Editing a nanobody against a plant O-methyltransferase dimerisation domain

Target, a plant O-methyltransferase dimerisation domain-containing protein from Pentapetalae: MELINEESASELLQAQTHVWNHIFNFINSMTLKCAVQLGIPDVIHKHGKPMTLSELVSSLPIHPSKTQYVHRLMRVLVHSGFFSQQNLDGVHSQDQAYFLTPIHSSPSQG

Starting nanobody: QVQLVESGGGLVQAGGSLRLSCAASGSSGRFALMGWYRQAPGKQRELVAAILSDKIYGYADSVKGRFTLSRDNAKNTVYLQMNSLKPEDTAVYYCNVVTRDDYWGQGTQVTVSS

Predicted structure:
Amino acid sequence: MELINEESASELLQAQTHVWNHIFNFINSMTLKCAVQLGIPDVIHKHGKPMTLSELVSSLPIHPSKTQYVHRLMRVLVHSGFFSQQNLDGVHSQDQAYFLTPIHSSPSQG
Amino acid sequence: QVQLVESGGGLVQAGGSLRLSCAASGSSGRFALMGWYRQAPGKQRELVAAILSDKIYGYADSVKGRFTLSRDNAKNTVYLQMNSLKPEDTAVYYCNVVTRDDYWGQGTQVTVSS
Repeated sequence: MELINEESASELLQAQTHVWNHIFNFINSMTLKCAVQLGIPDVIHKHGKPMTLSELVSSLPIHPSKTQYVHRLMRVLVHSGFFSQQNLDGVHSQDQAYFLTPIHSSPSQG
Repeated sequence: QVQLVESGGGLVQAGGSLRLSCAASGSSGRFALMGWYRQAPGKQRELVAAILSDKIYGYADSVKGRFTLSRDNAKNTVYLQMNSLKPEDTAVYYCNVVTRDDYWGQGTQVTVSS
């Protein structure tokens, strides 16, 4: 659940920071901006539960033929920690769904 | 239409601190991506730090550990606390707010003397 607990927090934070700094340049800056401009965080938040790629694409102002583009965007955003993936058990064994990564706040942090 | 008001730049000696602020007026929605870019003379504008909702998505390597990004949602304002400033931090700093559209401030000069 939490990727930032005391025993691995330093390594995880360093790995996420490294990825963001390495990708901060043109491509990932565009990827995150593009996702926000498409309304992806708003759509997933409003959905209220994990959202499959198909459901997401159907809710965005894009042609369904752009599904692989959205898939690539989400892969980067999951890797960077803004979104998470999970399998949907029992209904579609290969379905993956996205949700906003829960915000973790330490009580000692403001 | 979103309007941005930047403040907090200036001249400071190396090792000093500055706090930049950027207030966004107008509708930005729940998931506005807000942050700061900077552009030094003769260089490309580069991302310094950005925040989406409550999650900071990163800092440039050159500022990690020295700069802290925060957001006041009630005022729709983002802050960049810049500590341990170095001459290479000298640049024009631009507030950036992304909603369905991409908005930029006019820039504020930060000058760090050695």

The site is largely helical, running from target Asn21 to His45, with Phe82 and the stretch around Leu100 alongside. Both chains are numbered sequentially, with no antibody numbering scheme. All structures and binding effects here are computed, and none is measured.

At the start, binder Phe31 in CDR1 lies against target Pro41, Asp42, His45 and Leu100, while binder Arg30 hydrogen-bonds to His45. CDR2 covers target Leu32, Val36, Phe82 and Ile103. In CDR3, binder Asn96 hydrogen-bonds to target Lys33 and binder Asp102 forms a salt bridge with it.

For binding to the target, S53R with K55F is predicted to be beneficial. Both edits are in CDR2. Ser53 only grazes target Ile103, whereas Arg53 lies along Leu100 and Ile103 and hydrogen-bonds to the Thr101 backbone. Lys55 rests on target Phe82 alone, and Phe55 adds Thr101, Ser105, Ser106 and Pro107. Binder Leu52 loses contact with Phe82, but the long arm and the ring probably bury more surface overall. Both edits enter the working design.

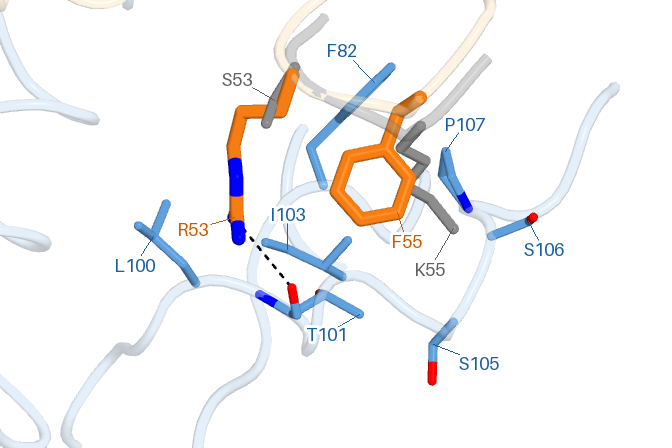
K55F and S53R beside target Phe82, Leu100, Thr101, Ile103 and Pro107, with old side chains gray, new ones orange and target residues blue. Throughout, dashed lines are the polar contacts of just the one model drawn; the text follows the consensus of the predictions, so the two can differ.

D54K, I56V, Y57F and Y59F on the target: a probable improvement in the model. Within CDR2, Phe57 gives up the tyrosine's hydrogen bond to target Asn28, stays against Asn28 and Ser29, and trades Phe82 for Leu32, a natural partner for a nonpolar ring. The backbone of binder Gly58 gains a hydrogen bond to target Asn25. Little else changes: position 54 still meets Ile103, 56 has no lasting contact, and 59 skims Asn25. The credit cannot be divided, and all four edits are carried forward.

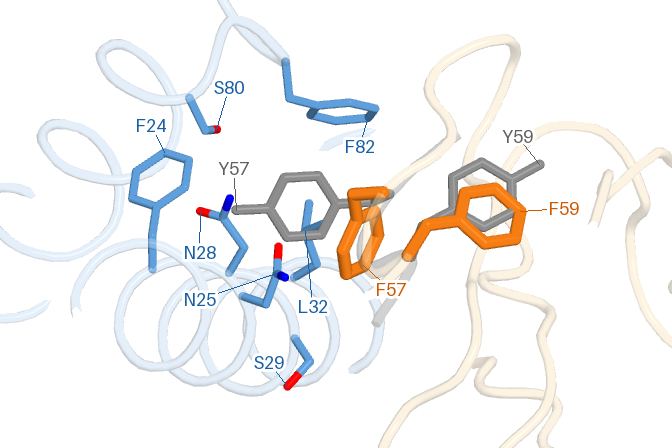
Y57F and Y59F near target Asn25, Asn28, Ser29, Leu32 and Phe82.

Predicted binding with R30N, K54N, F55I and F57K worsens sharply. Asn30 lacks the arginine's hold on target His45, and Asn54 hardly reaches Ile103. The pose shifts: Ile55 moves from the Phe82 patch to Leu100, and Lys57 leaves Asn28, Ser29 and Leu32 for Ile103. Even the unedited binder Phe31 comes off Pro41, Asp42 and His45. Losing both CDR2 rings may be what unseats the binder. The edits are dropped.

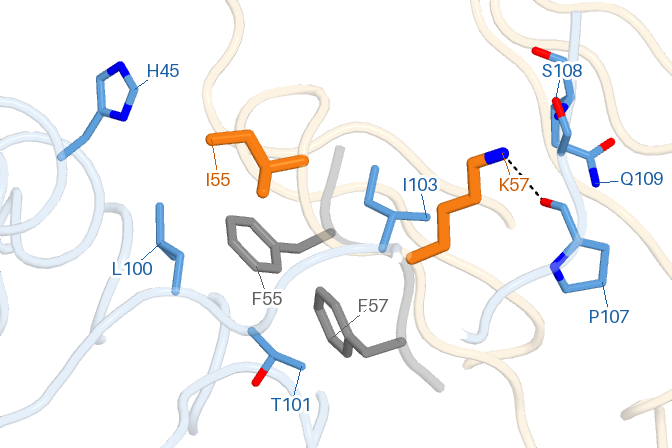
F55I and F57K near target Leu100, Thr101 and Ile103, with the old binder laid onto the new pose.

With F31N, F55Y, F57V and G58H, this binder is expected to grip the target far worse. No reliable pose emerges, so only the old contacts can be read. The edits remove the ring against target Pro41 and His45, shrink the one against Leu32, add a hydroxyl to the one against Phe82, and put a bulky side chain where the binder backbone meets Asn25. Any of these could matter, and none is kept.

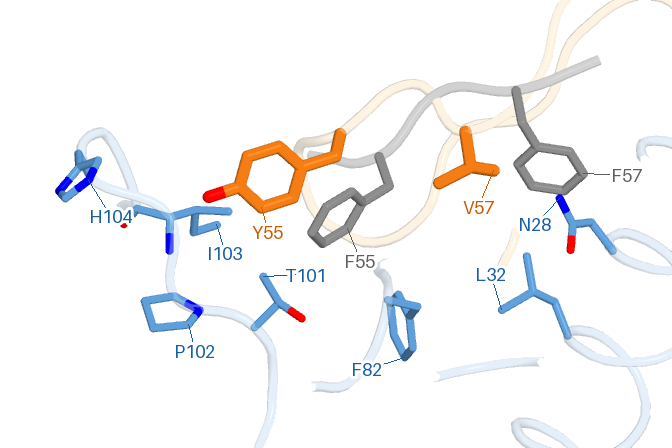
F57V and F55Y near target Asn28, Leu32, Phe82 and Thr101, with the variant laid onto the earlier design's pose.

For F31R, L33R, G58T and T99S, computed binding is much lower. Again the binder has no dependable placement. Binder Leu33, in CDR1, normally rests on target Leu32 and Lys33, so an arginine there would bring positive charge to a nonpolar contact beside another positive charge. Phe31 and Gly58 are replaced too, while Thr99 only brushes Val36 and Gln37 to begin with. The working design stands.

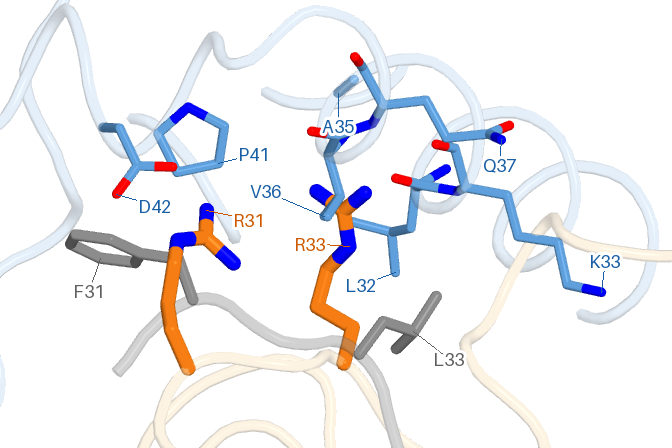
F31R and L33R near target Leu32, Lys33, Pro41 and Asp42, with the variant laid onto the earlier design's pose.

Our model estimates that L33M, K54L, F55P and F59L greatly diminish binding. The binder adopts another pose. Met33 keeps target Leu32 but swaps Lys33 for Val36, Leu54 moves from Ile103 to Pro41 and His45, and Leu59 grazes Phe24 instead of Asn25. Pro55 has no consistent partner. Proline removes the ring that covers Phe82 and restricts the backbone, which could reshape CDR2. The variant is set aside.

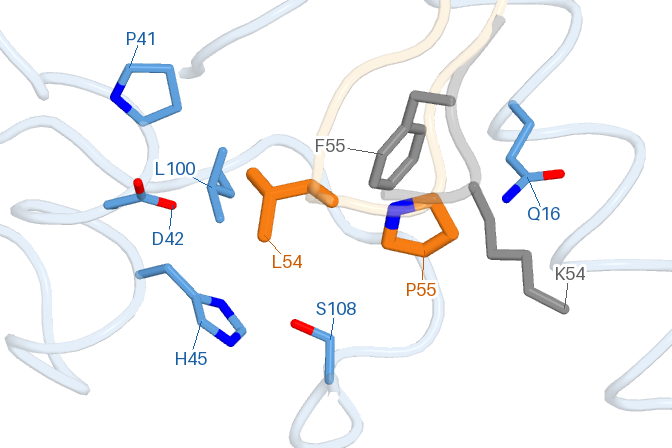
K54L and F55P near target Pro41, Asp42, His45 and Leu100, with the old binder laid onto the new pose.

For binding to the target, the combination of F31R, F55W, G58Q and R100Q is predicted to be very harmful. Arg31 finds no stable contact, and in a shifted pose Trp55 leaves Phe82 for target Pro41, His45 and Leu100, the surface that Phe31 has vacated. Gln58 lacks the backbone bond to Asn25. Binder Gln100 loses the arginine's backbone bond to Gln37 and its contact with Gly39. A new salt bridge from binder Arg53 to target Asp42 evidently does not compensate, and the edits are discarded.

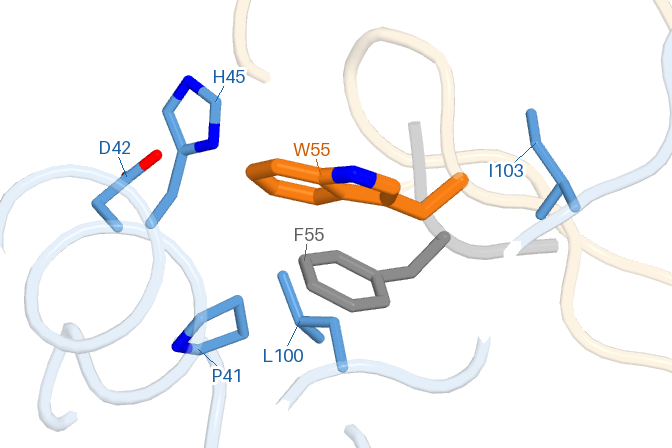
F55W near target Pro41, His45 and Leu100, with the old binder laid onto the new pose.

R30G and D101E on the target: a probable impairment, as modelled. Gly30 loses the hydrogen bond and packing with target His45 and only skims Asp42, while position 101 in CDR3 brushes Gln37 either way. The binder Phe31 backbone gains a bond to Asp42, but Gly58 loses its bond to Asn25 and framework Asp61 lets go of target His18. Glycine may loosen CDR1, though this pair cannot establish that. Neither edit is kept.

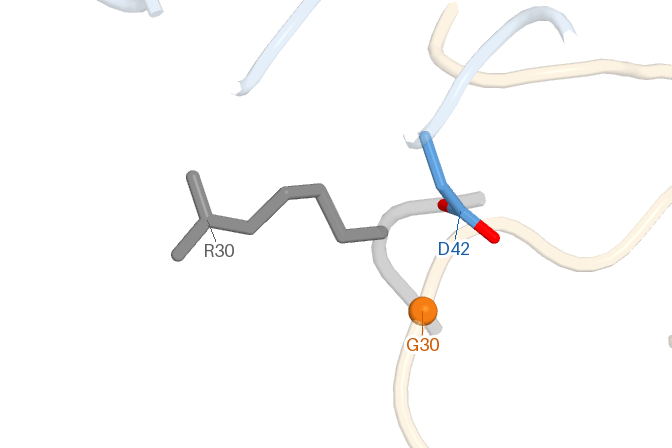
R30G near target Asp42, with the old binder laid onto the new pose.

Modelled binding with F55Y and V98I worsens. Tyr55 still touches target Phe82 but loses the phenylalanine's contacts with Gly81 and Thr101. Ile98, in CDR3, meets the same Lys33, Val36 and Gln37 as valine. The visible change suggests that the hydroxyl fits poorly, although crowding by the extra methyl at 98 is also possible. The working design keeps Phe55 and Val98.

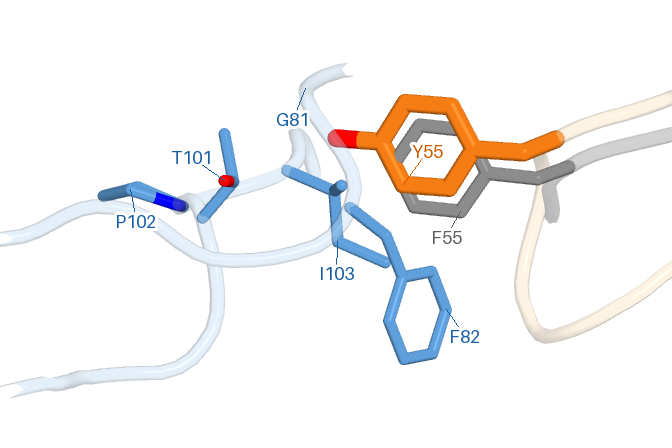
F55Y beside target Gly81, Phe82 and Thr101.

With F57M, T99E, R100S and D102I, this binder is predicted to grip the target much worse. It settles into no trustworthy pose. Isoleucine cannot replace the salt bridge from binder Asp102 to target Lys33, and flexible methionine may cover Asn28, Ser29 and Leu32 less well than a flat ring. The other edits alter the CDR3 residues next to Gln37. All four are left behind.

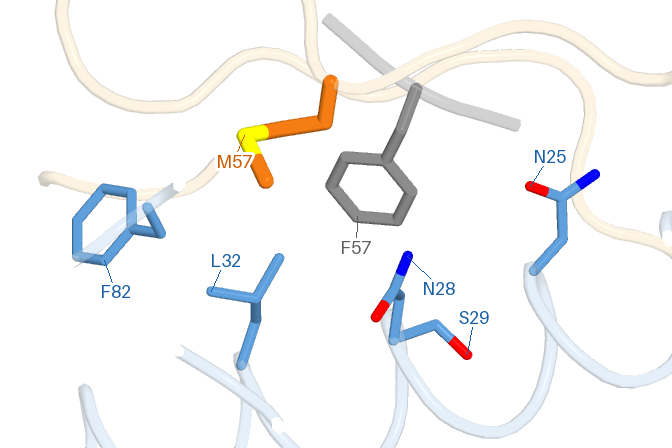
F57M near target Asn28, Ser29 and Leu32, with the variant laid onto the earlier design's pose.

For L52D, R53K, V98L and R100K, expected binding is far lower. With the pose too uncertain to read, the likeliest suspect is Asp52, which puts a charge where leucine sits against the nonpolar target Val36 and Phe82. Lys53 may also miss the arginine's bond to the Thr101 backbone, and the CDR3 edits change side chains near Gln37. The working design is unchanged.

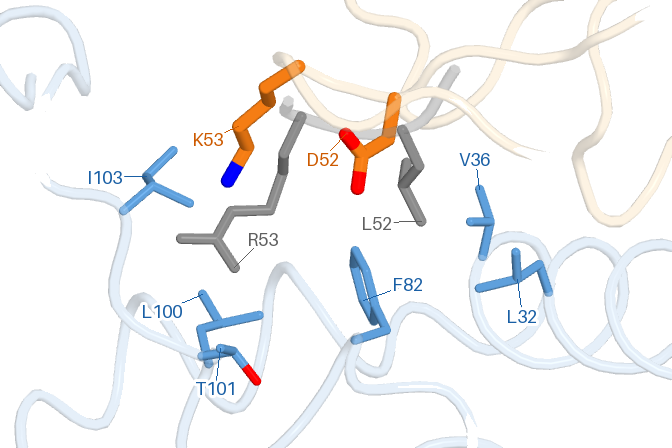
R53K and L52D near target Val36, Phe82, Leu100 and Thr101, with the variant laid onto the earlier design's pose.

Our model estimates that F31S and N96Q diminish binding. Ser31 hydrogen-bonds to target Asp42 through both side chain and backbone, but gives up the ring's packing on Pro41, His45 and Leu100. The longer Gln96 loses the hydrogen bond to target Lys33. Binder Arg30 also leaves His45 for the Val36 backbone, and Arg53 loses its bond to Thr101. The new polar contacts appear not to repay these losses, so the pair is dropped.

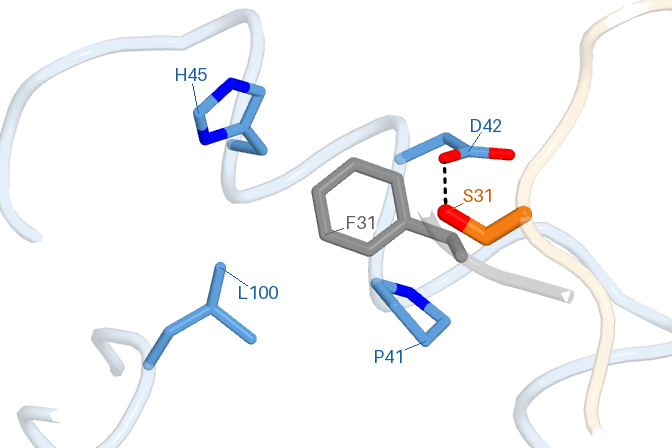
F31S beside target Pro41, Asp42, His45 and Leu100.

For binding to the target, L52F is predicted to be beneficial. In CDR2, Leu52 touches target Val36 and Phe82. Phe52 keeps Val36 and reaches Leu32 and Pro41, while binder Phe57 picks up Phe82. The larger ring probably fills this nonpolar surface more completely, enough to outweigh the lost hydrogen bonds from binder Arg30 to His45 and from Asp61 to His18. This edit is made alone, so the gain is its own, and it joins the working design.

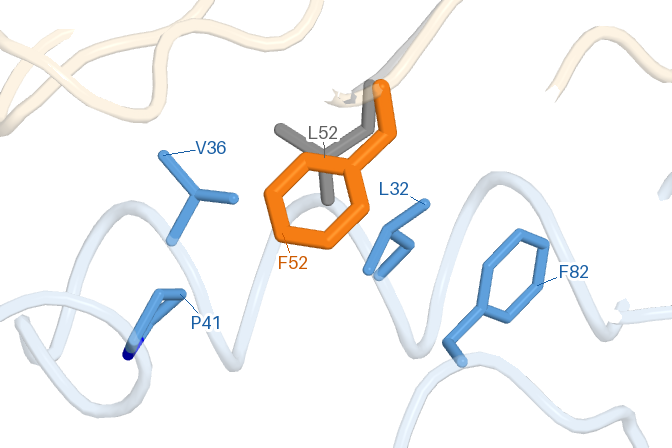
L52F beside target Leu32, Val36, Pro41 and Phe82.

R30S and F59Y on the target: a probable wash, by computation. Ser30 gives up the arginine's remaining packing on target His45 and grazes Asp42, and position 59 skims Asn25 with either ring. Hydrogen bonds from the binder Phe31 backbone to Asp42 and from Asp61 to His18 may offset the loss. Arg30 thus looks dispensable in this background, but the edits are not adopted.

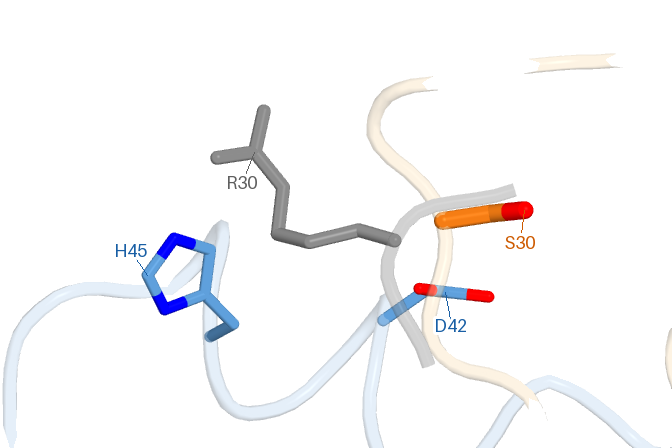
R30S near target Asp42 and His45.

Predicted binding with F31L and L33A worsens greatly. The pose changes, and Leu31 holds none of the ring's contacts with target Pro41, Asp42, His45 and Leu100. Ala33 touches Val36 instead of Leu32 and Lys33. Both replacements are nonpolar, which suggests that CDR1 needs size and shape as well as hydrophobicity. The working design stays.

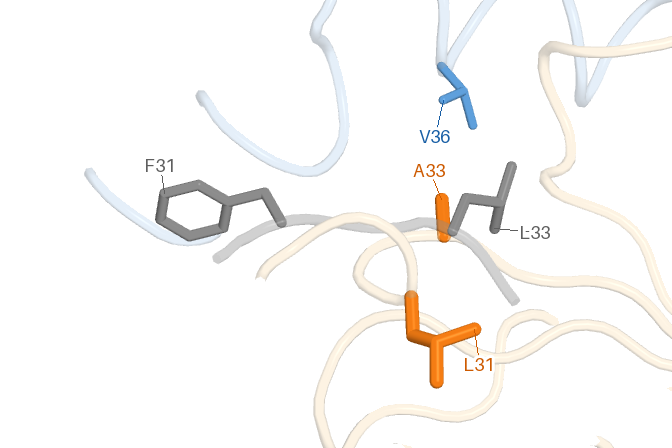
F31L and L33A near target Val36, with the old binder laid onto the new pose.

With G58A and D102S, this binder is expected to grip the target far worse. Ala58 loses the backbone bond to target Asn25 and only grazes Ile103. Ser102 cannot form the salt bridge to target Lys33, and binder Asn96 loses its bond to that lysine too. Either the lost charge or a methyl where only glycine may fit could be responsible. Neither edit is retained.

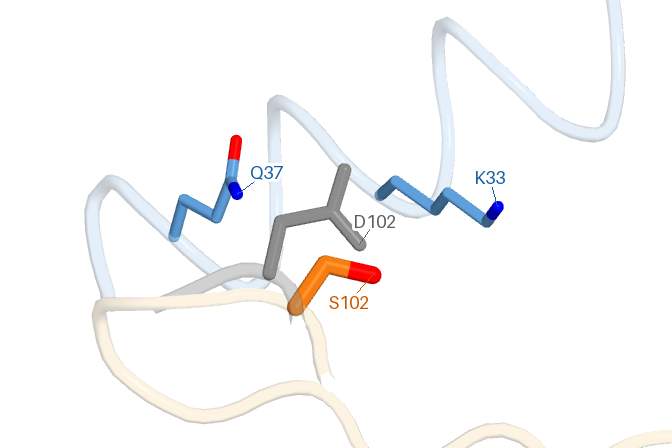
D102S near target Lys33 and Gln37.

The best design overall carries L52F, S53R, D54K, K55F, I56V, Y57F and Y59F, all in CDR2. It is predicted to bind far better than the start, with a confidently modelled interface.

Final nanobody: QVQLVESGGGLVQAGGSLRLSCAASGSSGRFALMGWYRQAPGKQRELVAAIFRKFVFGFADSVKGRFTLSRDNAKNTVYLQMNSLKPEDTAVYYCNVVTRDDYWGQGTQVTVSS

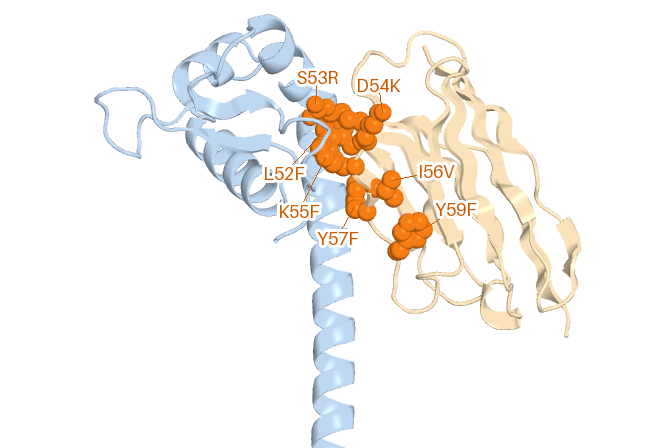
The whole final complex, with the target pale blue, the binder pale orange and the side chains that differ from the start as orange spheres.

Against this target, the predictions favor a binder with phenylalanines across the nonpolar surface: Phe31 on target Pro41, His45 and Leu100, Phe52 on Leu32, Val36 and Pro41, Phe55 on Phe82 and the loop from Thr101 to Pro107, and Phe57 on Asn28, Ser29, Leu32 and Phe82. Binder Leu33 and Val98 supply aliphatic packing around target Lys33. The favored polar contacts are binder Asp102 and Asn96 to that lysine, Arg53 to the Thr101 backbone, and the backbones of Gly58 and Arg100 to Asn25 and Gln37. Positions 30 and 59 seem more tolerant.

The predictions disfavor charges at binder positions 31, 33, 52 and 57, replacing the phenylalanines at 31, 55 or 57 with smaller residues, enlarging Phe55, adding a side chain at 58, and removing the acid at 102. Those warnings come from edits made in groups, so the best-isolated lesson is the predicted gain from an aromatic ring at position 52.